# Designing a minibinder for a charged helical face of a hemerythrin family protein

How do you grip a helical surface where a few aromatic and aliphatic side chains lie among many charged ones? A binder has to cover the greasy patches without stranding the neighbouring charges away from water. That was the problem at this site on a hemerythrin family protein from a Rhodospirillales bacterium. All structures and outcomes here were predicted by a model, not measured, and real binding may differ.

Target: MQVIALMLDIGKCRSWVVGIKISNKGQSDMLEWKESYSVGVDVIDKDHKILVTLINRYLEESRNQSPIMVHNVFRDLKNYTGFHFDREESLMAQCGYEHLEEHKKQHDAVRELLEDYSRKVTRGASKEDVENFKDFLTSWLFNHVLVEDFKYKECMSTLDLP

Starting binder: SIPSLASRLIRRGRPREASEILRRALEEGVSPGIRSYVAYRLIYALLRQGRREEARRAYARYRDFMELARDFVDWLLAQ

The two are predicted to dock like this:
């Protein structure tokens, strides 16, 4: 079963996401947090763990075909993604991260996609919309965490955080 | 939506306009499903303007329904 032939074909993360495997049906479809995913910043790692939890709830509720629950979980996921992006951008600015504007553009693309999907949810998202969004969430999250966010690790290590 | 418009305004360097829209929405009454995020965006927009005391007052007024956002707002106000 080929799970993730995603829009991430434009990114170098396609084989990475397939290598992680949003498991086949003989295994859990749920994402697992691994300590190797840490970016070395506790508040960001906490954000990433919460995002994994929220994505897993979305996957579960969409599996259960619970439209009201899917709507509620999506709202929470969209909100927390916003909190997380705001925190990352603040910390990247504080350390003077050289590629802040490029990272912000990636965040803005996701913000726009979440708004587009929010409109679909409000009107009653189709099964195809739900499946495409599931693929996006899993693929994008791992590219964001394991590729893009790792690029700022050295910069953020210079911050004096509690 | 109101939170989406406000977020775009903040990103484009127009946080004052964002805070005005968000404050009005809270005063007129937004649905419980979005009021937490609307209040969060208001606080964020005020902080982007350097209006820290107003942000603290807004947080004190609205925090009872902002459960998901509290950890992040506590962090923002500590910066």
């Amino acid at each position: 079963m080929q799970v993730i032939a995603l829009m991430l074909d434009i990114g170098k993360c396609r084989s990475w996401v397939v290598g992680i495997k949003i498991s086949n049906k003989g295994q859990s479809d749920m994402l697992e947090w691994k300590e190797s995913y840490s970016v070395g910043v506790d508040v960001i790692d906490k954000d990433h763990k919460i995002l994994v939890t929220l994505i897993n709830r979305y996957l579960e509720e969409s599996r259960n075909q619970s439209p009201i629950m899917v709507h509620n979980v999506f709202r929470d996921l969209k909100n927390y993604t916003g909190f997380h992006f705001d925190r990352e951008e603040s910390l990247m600015a504080q350390c003077g991260y050289e590629h802040l504007e490029e990272h912000k553009k990636q965040h803005d693309a996701v913000r726009e996609l979440l708004e587009d999907y929010s409109r679909k949810v409000t009107r009653g998202a189709s099964k195809e919309d739900v499946e495409n969004f599931k693929d996006f969430l899993t693929s994008w999250l791992f590219n964001h965490v394991l590729v893009e966010d790792f690029k700022y690790k050295e910069c953020m290590s210079t911050l004096d955080l509690p | 939506s109101i939170p989406s418009l406000a977020s775009r305004l903040i990103r484009r360097g127009r946080p004052r306009e964002a805070s005005e829209i968000l404050r009005r929405a809270l005063e007129e009454g937004v649905s419980p499903g979005i009021r937490s995020y609307v209040a969060y965006r208001l606080i964020y927009a005020l902080l982007r303007q350097g209006r820290r005391e107003e942000a603290r007052r807004a947080y004190a007024r609205y925090r009872d329904f902002m459960e998901l956002a509290r950890d992040f707002v506590d962090w923002l106000l500590a910066q």

## Step 1: G33L, Y40I, W75I

The binder's loop residue G33 made a backbone hydrogen bond to target R75. On helix 3, Y40 lay against target F83 and hydrogen-bonded to D86, while W75 on helix 5 covered target R87, S90 and L91.

Against the starting design, the variant was predicted to be far worse and was dropped. No reliable binding pose emerged. Losing two aromatic rings may have removed too much contact surface, though the loop edit could also have contributed.

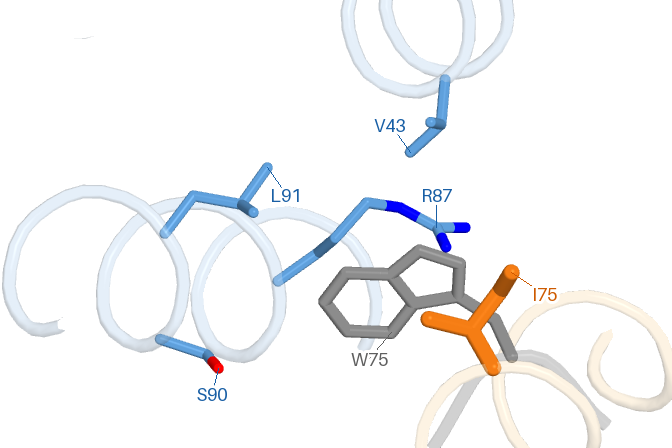
W75I near target V43, R87, S90 and L91, with the old side chain gray, the new one orange and target residues blue. In every panel, a dashed line is a polar contact in that particular model; some don't hold up in repeat predictions, and the text doesn't count them.

## Step 2: Y44H, L68D, A69V

Binder Y44 on helix 3 rested against target D86. On helix 5, L68 touched target D76, Y80 and F83, and A69 touched F83.

Following these edits, the modelled complex was more stable, and this became the running best. The pose shifted, leaving H44 and D68 only grazing the target while V69 held on to F83. Binder I34, Y40 and F72 gained packing against target R75, D86 and S90 respectively, although D71 lost its salt bridge to target K46 and W75 left R87. The new seating may explain the gain, but no single edit can be credited.

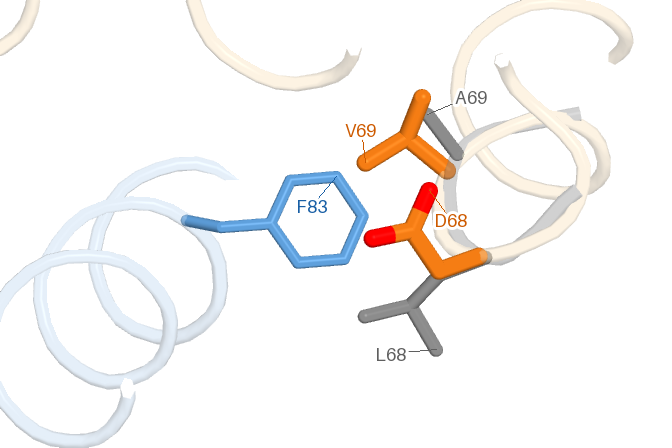
L68D and A69V beside target F83.

## Step 3: S4N, R8Y, Q79K

On binder helix 1, S4 hydrogen-bonded to target E115 and R8 brushed E112. The binder's last residue, Q79, hydrogen-bonded to target Q94.

These edits seemed to hurt predicted binding badly and were discarded. The model could not place the binder with confidence, perhaps because hydrogen bonds at both ends of the chain were disturbed together.

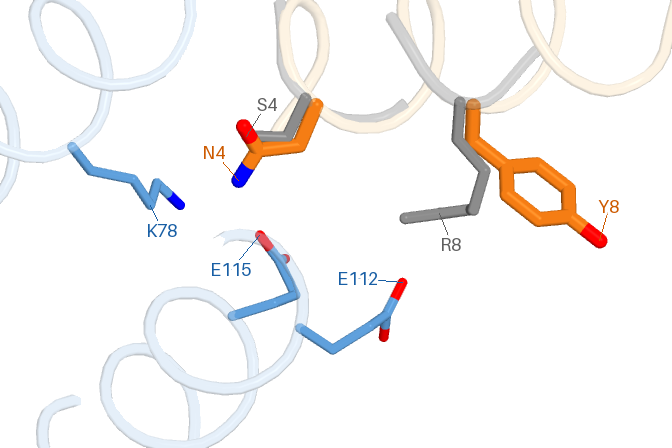
S4N and R8Y with target K78, E112 and E115.

## Step 4: Y40I, H44R

Binder Y40 packed against target F83 and D86 and hydrogen-bonded to the latter, which H44 only skimmed.

Relative to the running best, the prediction was far worse, with no dependable pose, and neither edit was kept. Isoleucine has neither tyrosine's ring nor its hydroxyl, so Y40I, shared with step 1, was a plausible but unproven cause.

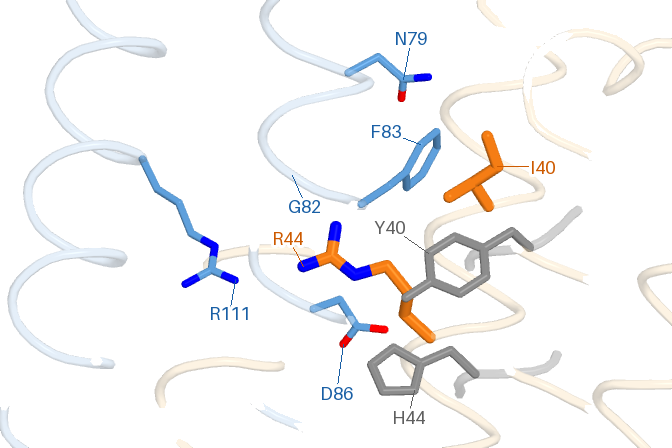
H44R and Y40I near target F83, D86 and R111.

## Step 5: P3G, R41K

Binder P3 on helix 1 lightly touched target N79, and R41 on helix 3 formed a salt bridge with target D86.

After the pair of edits, the complex was predicted to be far less stable, so the running best stood. Its placement became uncertain. Glycine may have loosened the start of the helix, or the shorter lysine may have held D86 less well.

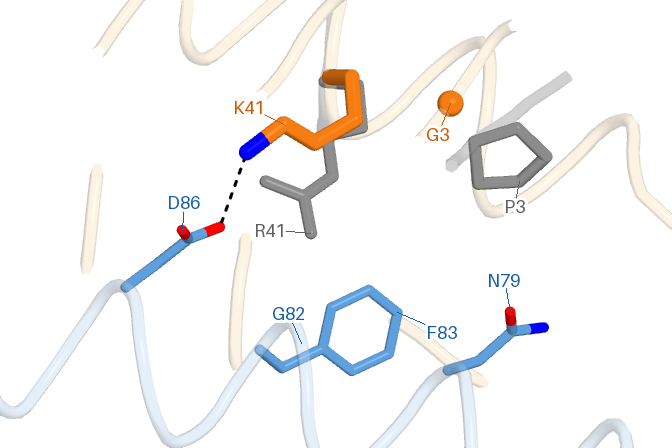
R41K and P3G with target N79, F83 and D86.

## Step 6: Y37L, D71E

Binder Y37 on helix 3 lay across target N79, Y80 and F83. D71 on helix 5 paired with target R87.

The change appeared very damaging to computed binding and was rejected. There was no trustworthy pose to inspect. Leucine probably covered less of the aromatic patch, and glutamate's extra length could have misplaced the charge.

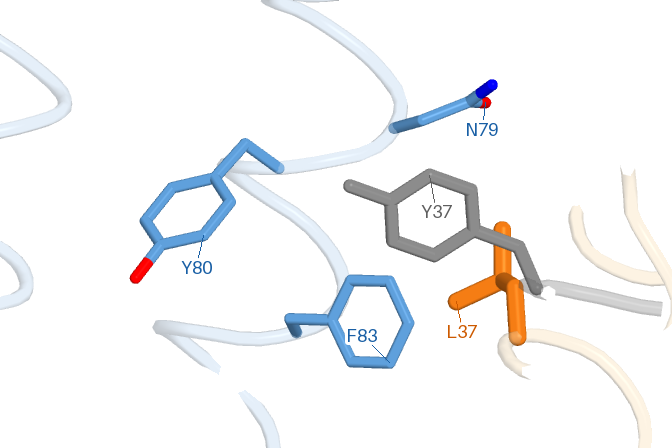
Y37L beside target N79, Y80 and F83.

## Step 7: P3N, D71E, W75L

Binder P3 grazed target N79, D71 paired with target R87, and W75 spanned target S90, L91 and Q94.

Compared with the running best, this variant was predicted to be far worse and was set aside. It found no convincing docking position. As in step 1, an aliphatic residue may have been too small to replace the indole, though the other edits cloud that reading.

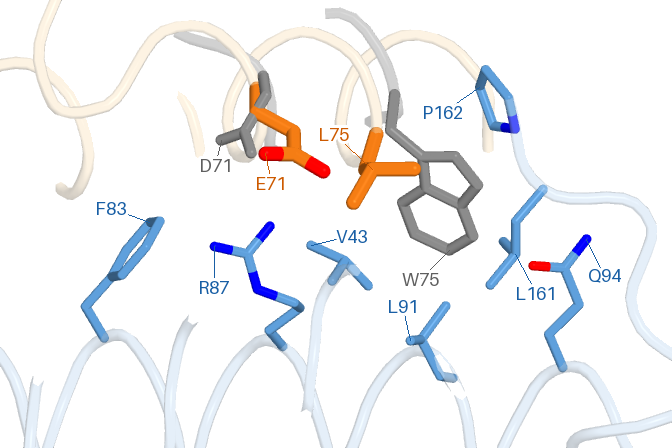
W75L and D71E near target F83, R87, L91 and Q94.

## Step 8: I2L

Binder I2 on helix 1 had no consistent contact with the target.

Following I2L, the modelled complex was far more stable, and the edit was carried forward. L2 made no lasting contact either, so the contacts do not explain the gain. Leucine's greater helix propensity is one possibility.

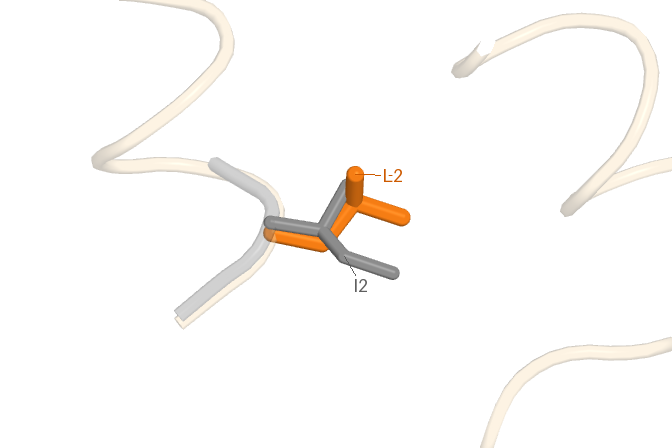
I2L, with no target residue close enough to draw.

## Step 9: S36A

Binder S36 sat on helix 3 without a regular partner on the target.

The edit seemed to hurt predicted binding and was not kept. A36 also stayed clear of the target, leaving the loss unexplained by contacts.

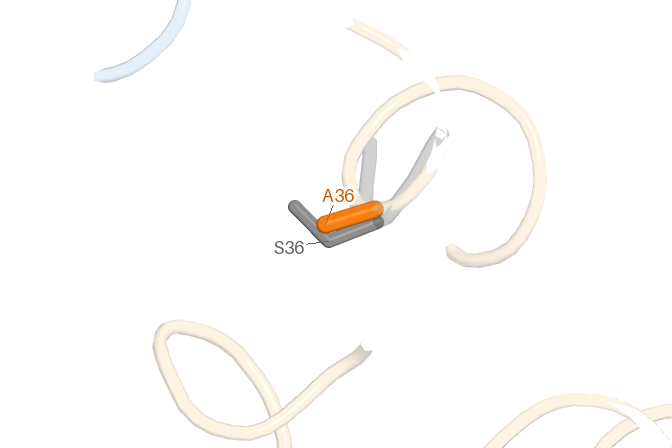
S36A, with no target residue within drawing range.

## Step 10: S1E, I34V, R41K

The binder's terminal S1 brushed target K78 and E115, its loop residue I34 leaned on target R75, and R41 paired with target D86.

Against the running best, the computed result was worse, and the edits were dropped. Yet E1 gained a salt bridge to target K78, while V34 and K41 kept their partners. Shorter side chains may have made poorer versions of the same contacts.

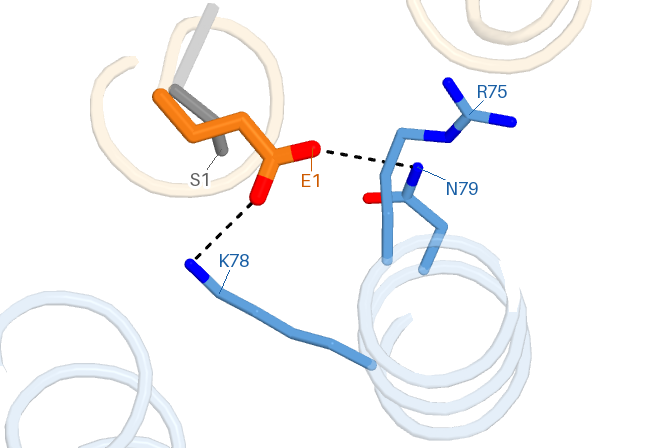
S1E near target R75, K78 and N79.

## Step 11: R11K, F72W

Binder R11 on helix 1 formed a salt bridge with target D108 and packed against R111 despite their like charges. F72 on helix 5 nestled among target F83, D86, R87 and S90.

With these edits, the complex was predicted to be far less stable, and both were discarded. K11 kept the salt bridge and stayed near R111's charge but lost the packing. W72 traded target D86 for L91, while binder D71 lost target R87 and W75 lost S90. The larger ring may have crowded its neighbours, but either edit could be responsible.

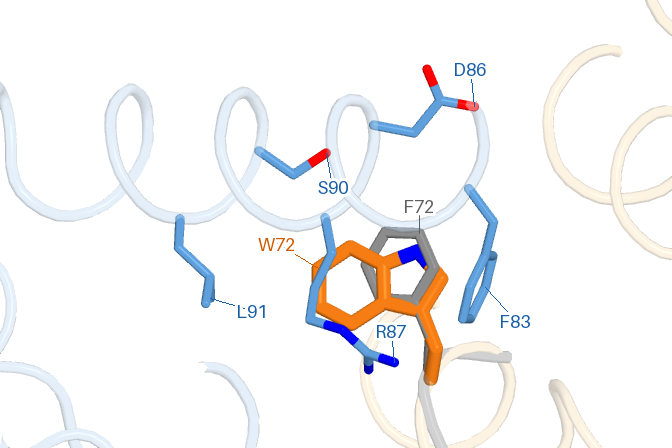
F72W among target F83, D86, R87, S90 and L91.

## Step 12: R11Q

Binder R11, still engaging target D108 and R111, was now edited alone.

This appeared to hurt modelled binding severely, so arginine stayed. Q11 only skimmed target E89, K104 and R111. Relief from charge repulsion apparently could not repay the lost salt bridge and packing.

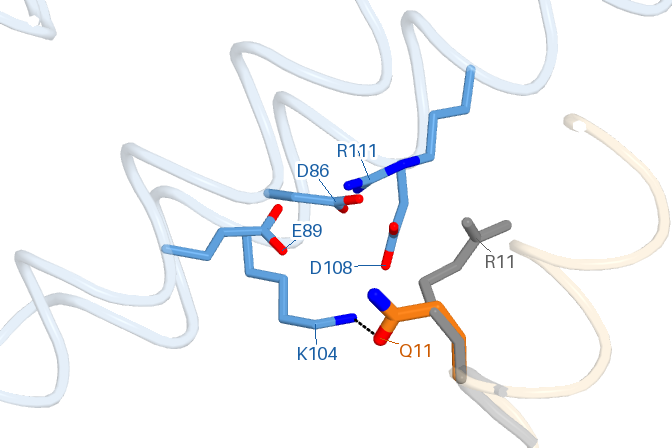
R11Q with target E89, K104, D108 and R111.

## Step 13: P3K, S4Q, R41Y

Binder P3 now rested on target N79, S4 hydrogen-bonded to target E115, and R41 paired with target D86.

Next to the running best, the variant was predicted to be far worse and was rejected. No credible pose remained. Tyrosine cannot form the salt bridge, and lysine may have been repelled by target R75 and K78.

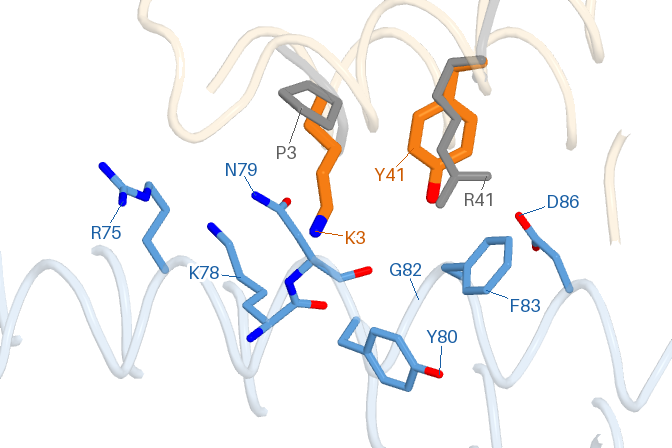
R41Y and P3K near target R75, K78, N79 and D86.

## Step 14: G33E, Y40Q

Binder G33 made glancing contact with target R75 and D76, while Y40 held target F83 and D86.

Following these edits, the computed complex was far less stable, and neither survived. The binding position was again unclear. Glutamine can hydrogen-bond but lacks a ring, which suggested that Y40's packing mattered, although replacing the loop glycine could also have hurt.

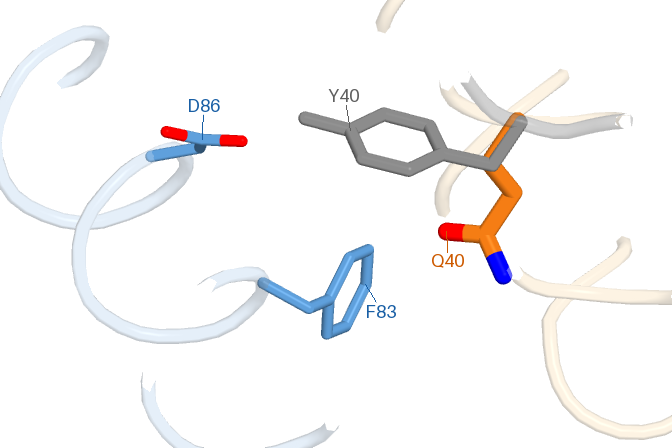
Y40Q beside target F83 and D86.

## Step 15: R8L, V69L

Binder R8 by now formed a salt bridge with target E112, and V69 touched target F83.

The pair seemed to help predicted binding and entered the running best. L8 had no persistent target contact, and L69 stayed on F83 as binder Y37 lost contact with that ring. Leucine may have fitted F83 better or steadied either helix, and the salt bridge was apparently dispensable.

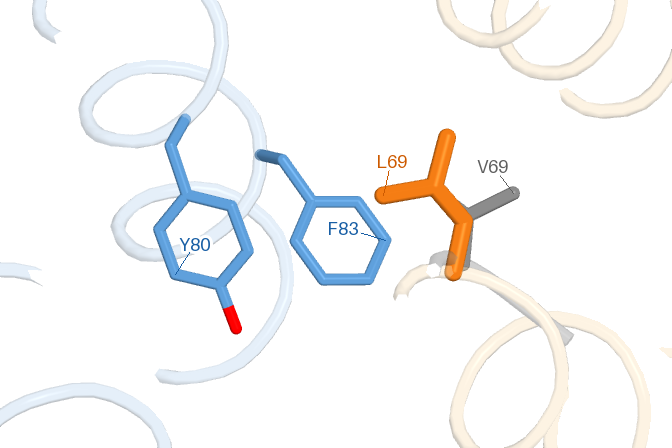
V69L next to target Y80 and F83.

## Step 16: R11S

Binder R11 still lay against target R111, though it no longer paired with D108.

Against the running best, R11S was predicted to be far worse and was dropped. S11 hydrogen-bonded to target D108 and, through backbone, to K104. Binder S1, L8 and R12 gained contacts with target E115, R111 and E112 respectively. However, binder P3 left target N79, I34 left R75, and Y40 lost its hydrogen bond to D86. Like lysine and glutamine, serine failed to reproduce arginine's packing on R111, which may be this position's main job.

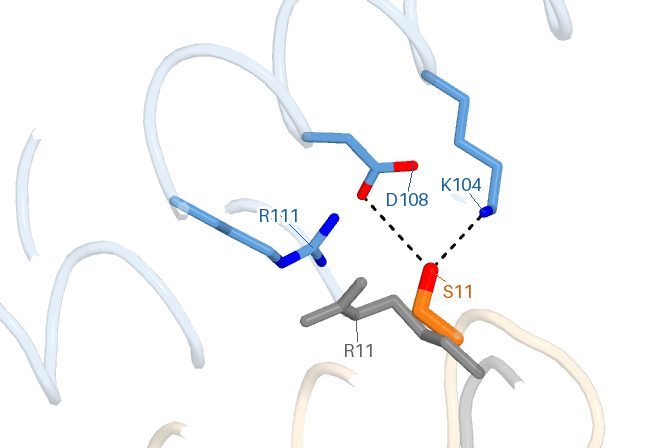
R11S with target K104, D108 and R111.

## What this target wants

The best design came from step 15 and was predicted to be far better than the start, with a confidently modelled interface. It carried I2L, R8L, Y44H, L68D and A69L.

Final binder: SLPSLASLLIRRGRPREASEILRRALEEGVSPGIRSYVAYRLIHALLRQGRREEARRAYARYRDFMEDLRDFVDWLLAQ

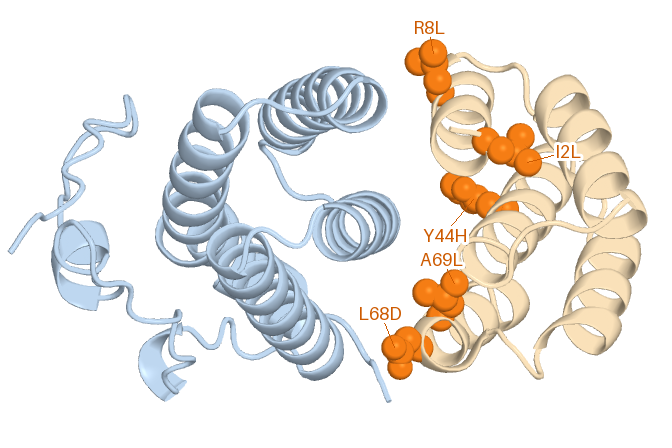
The whole final complex, with the target pale blue, the binder pale orange and side chains that differ from the start as orange spheres.

The predictions favored an aromatic and aliphatic centre: binder Y40, L69 and F72 around target F83, Y37 on target N79 and Y80, and W75 across target S90, L91 and Q94. Around it they favored matched polar partners, with binder R41 on target D86, D71 on K46 and R87, and hydrogen bonds from binder S1, S4 and Q79 to target K78, E115 and Q94.

Single edits gave the clearest evidence, supporting arginine at binder position 11, leucine at 2 and serine at 36, the last two without steady target contact. Grouped edits argued, less directly, against replacing the central aromatics with smaller residues, enlarging F72, or changing P3 or R41. The predictions also advised against chasing extra salt bridges or hydrogen bonds at the expense of existing packing.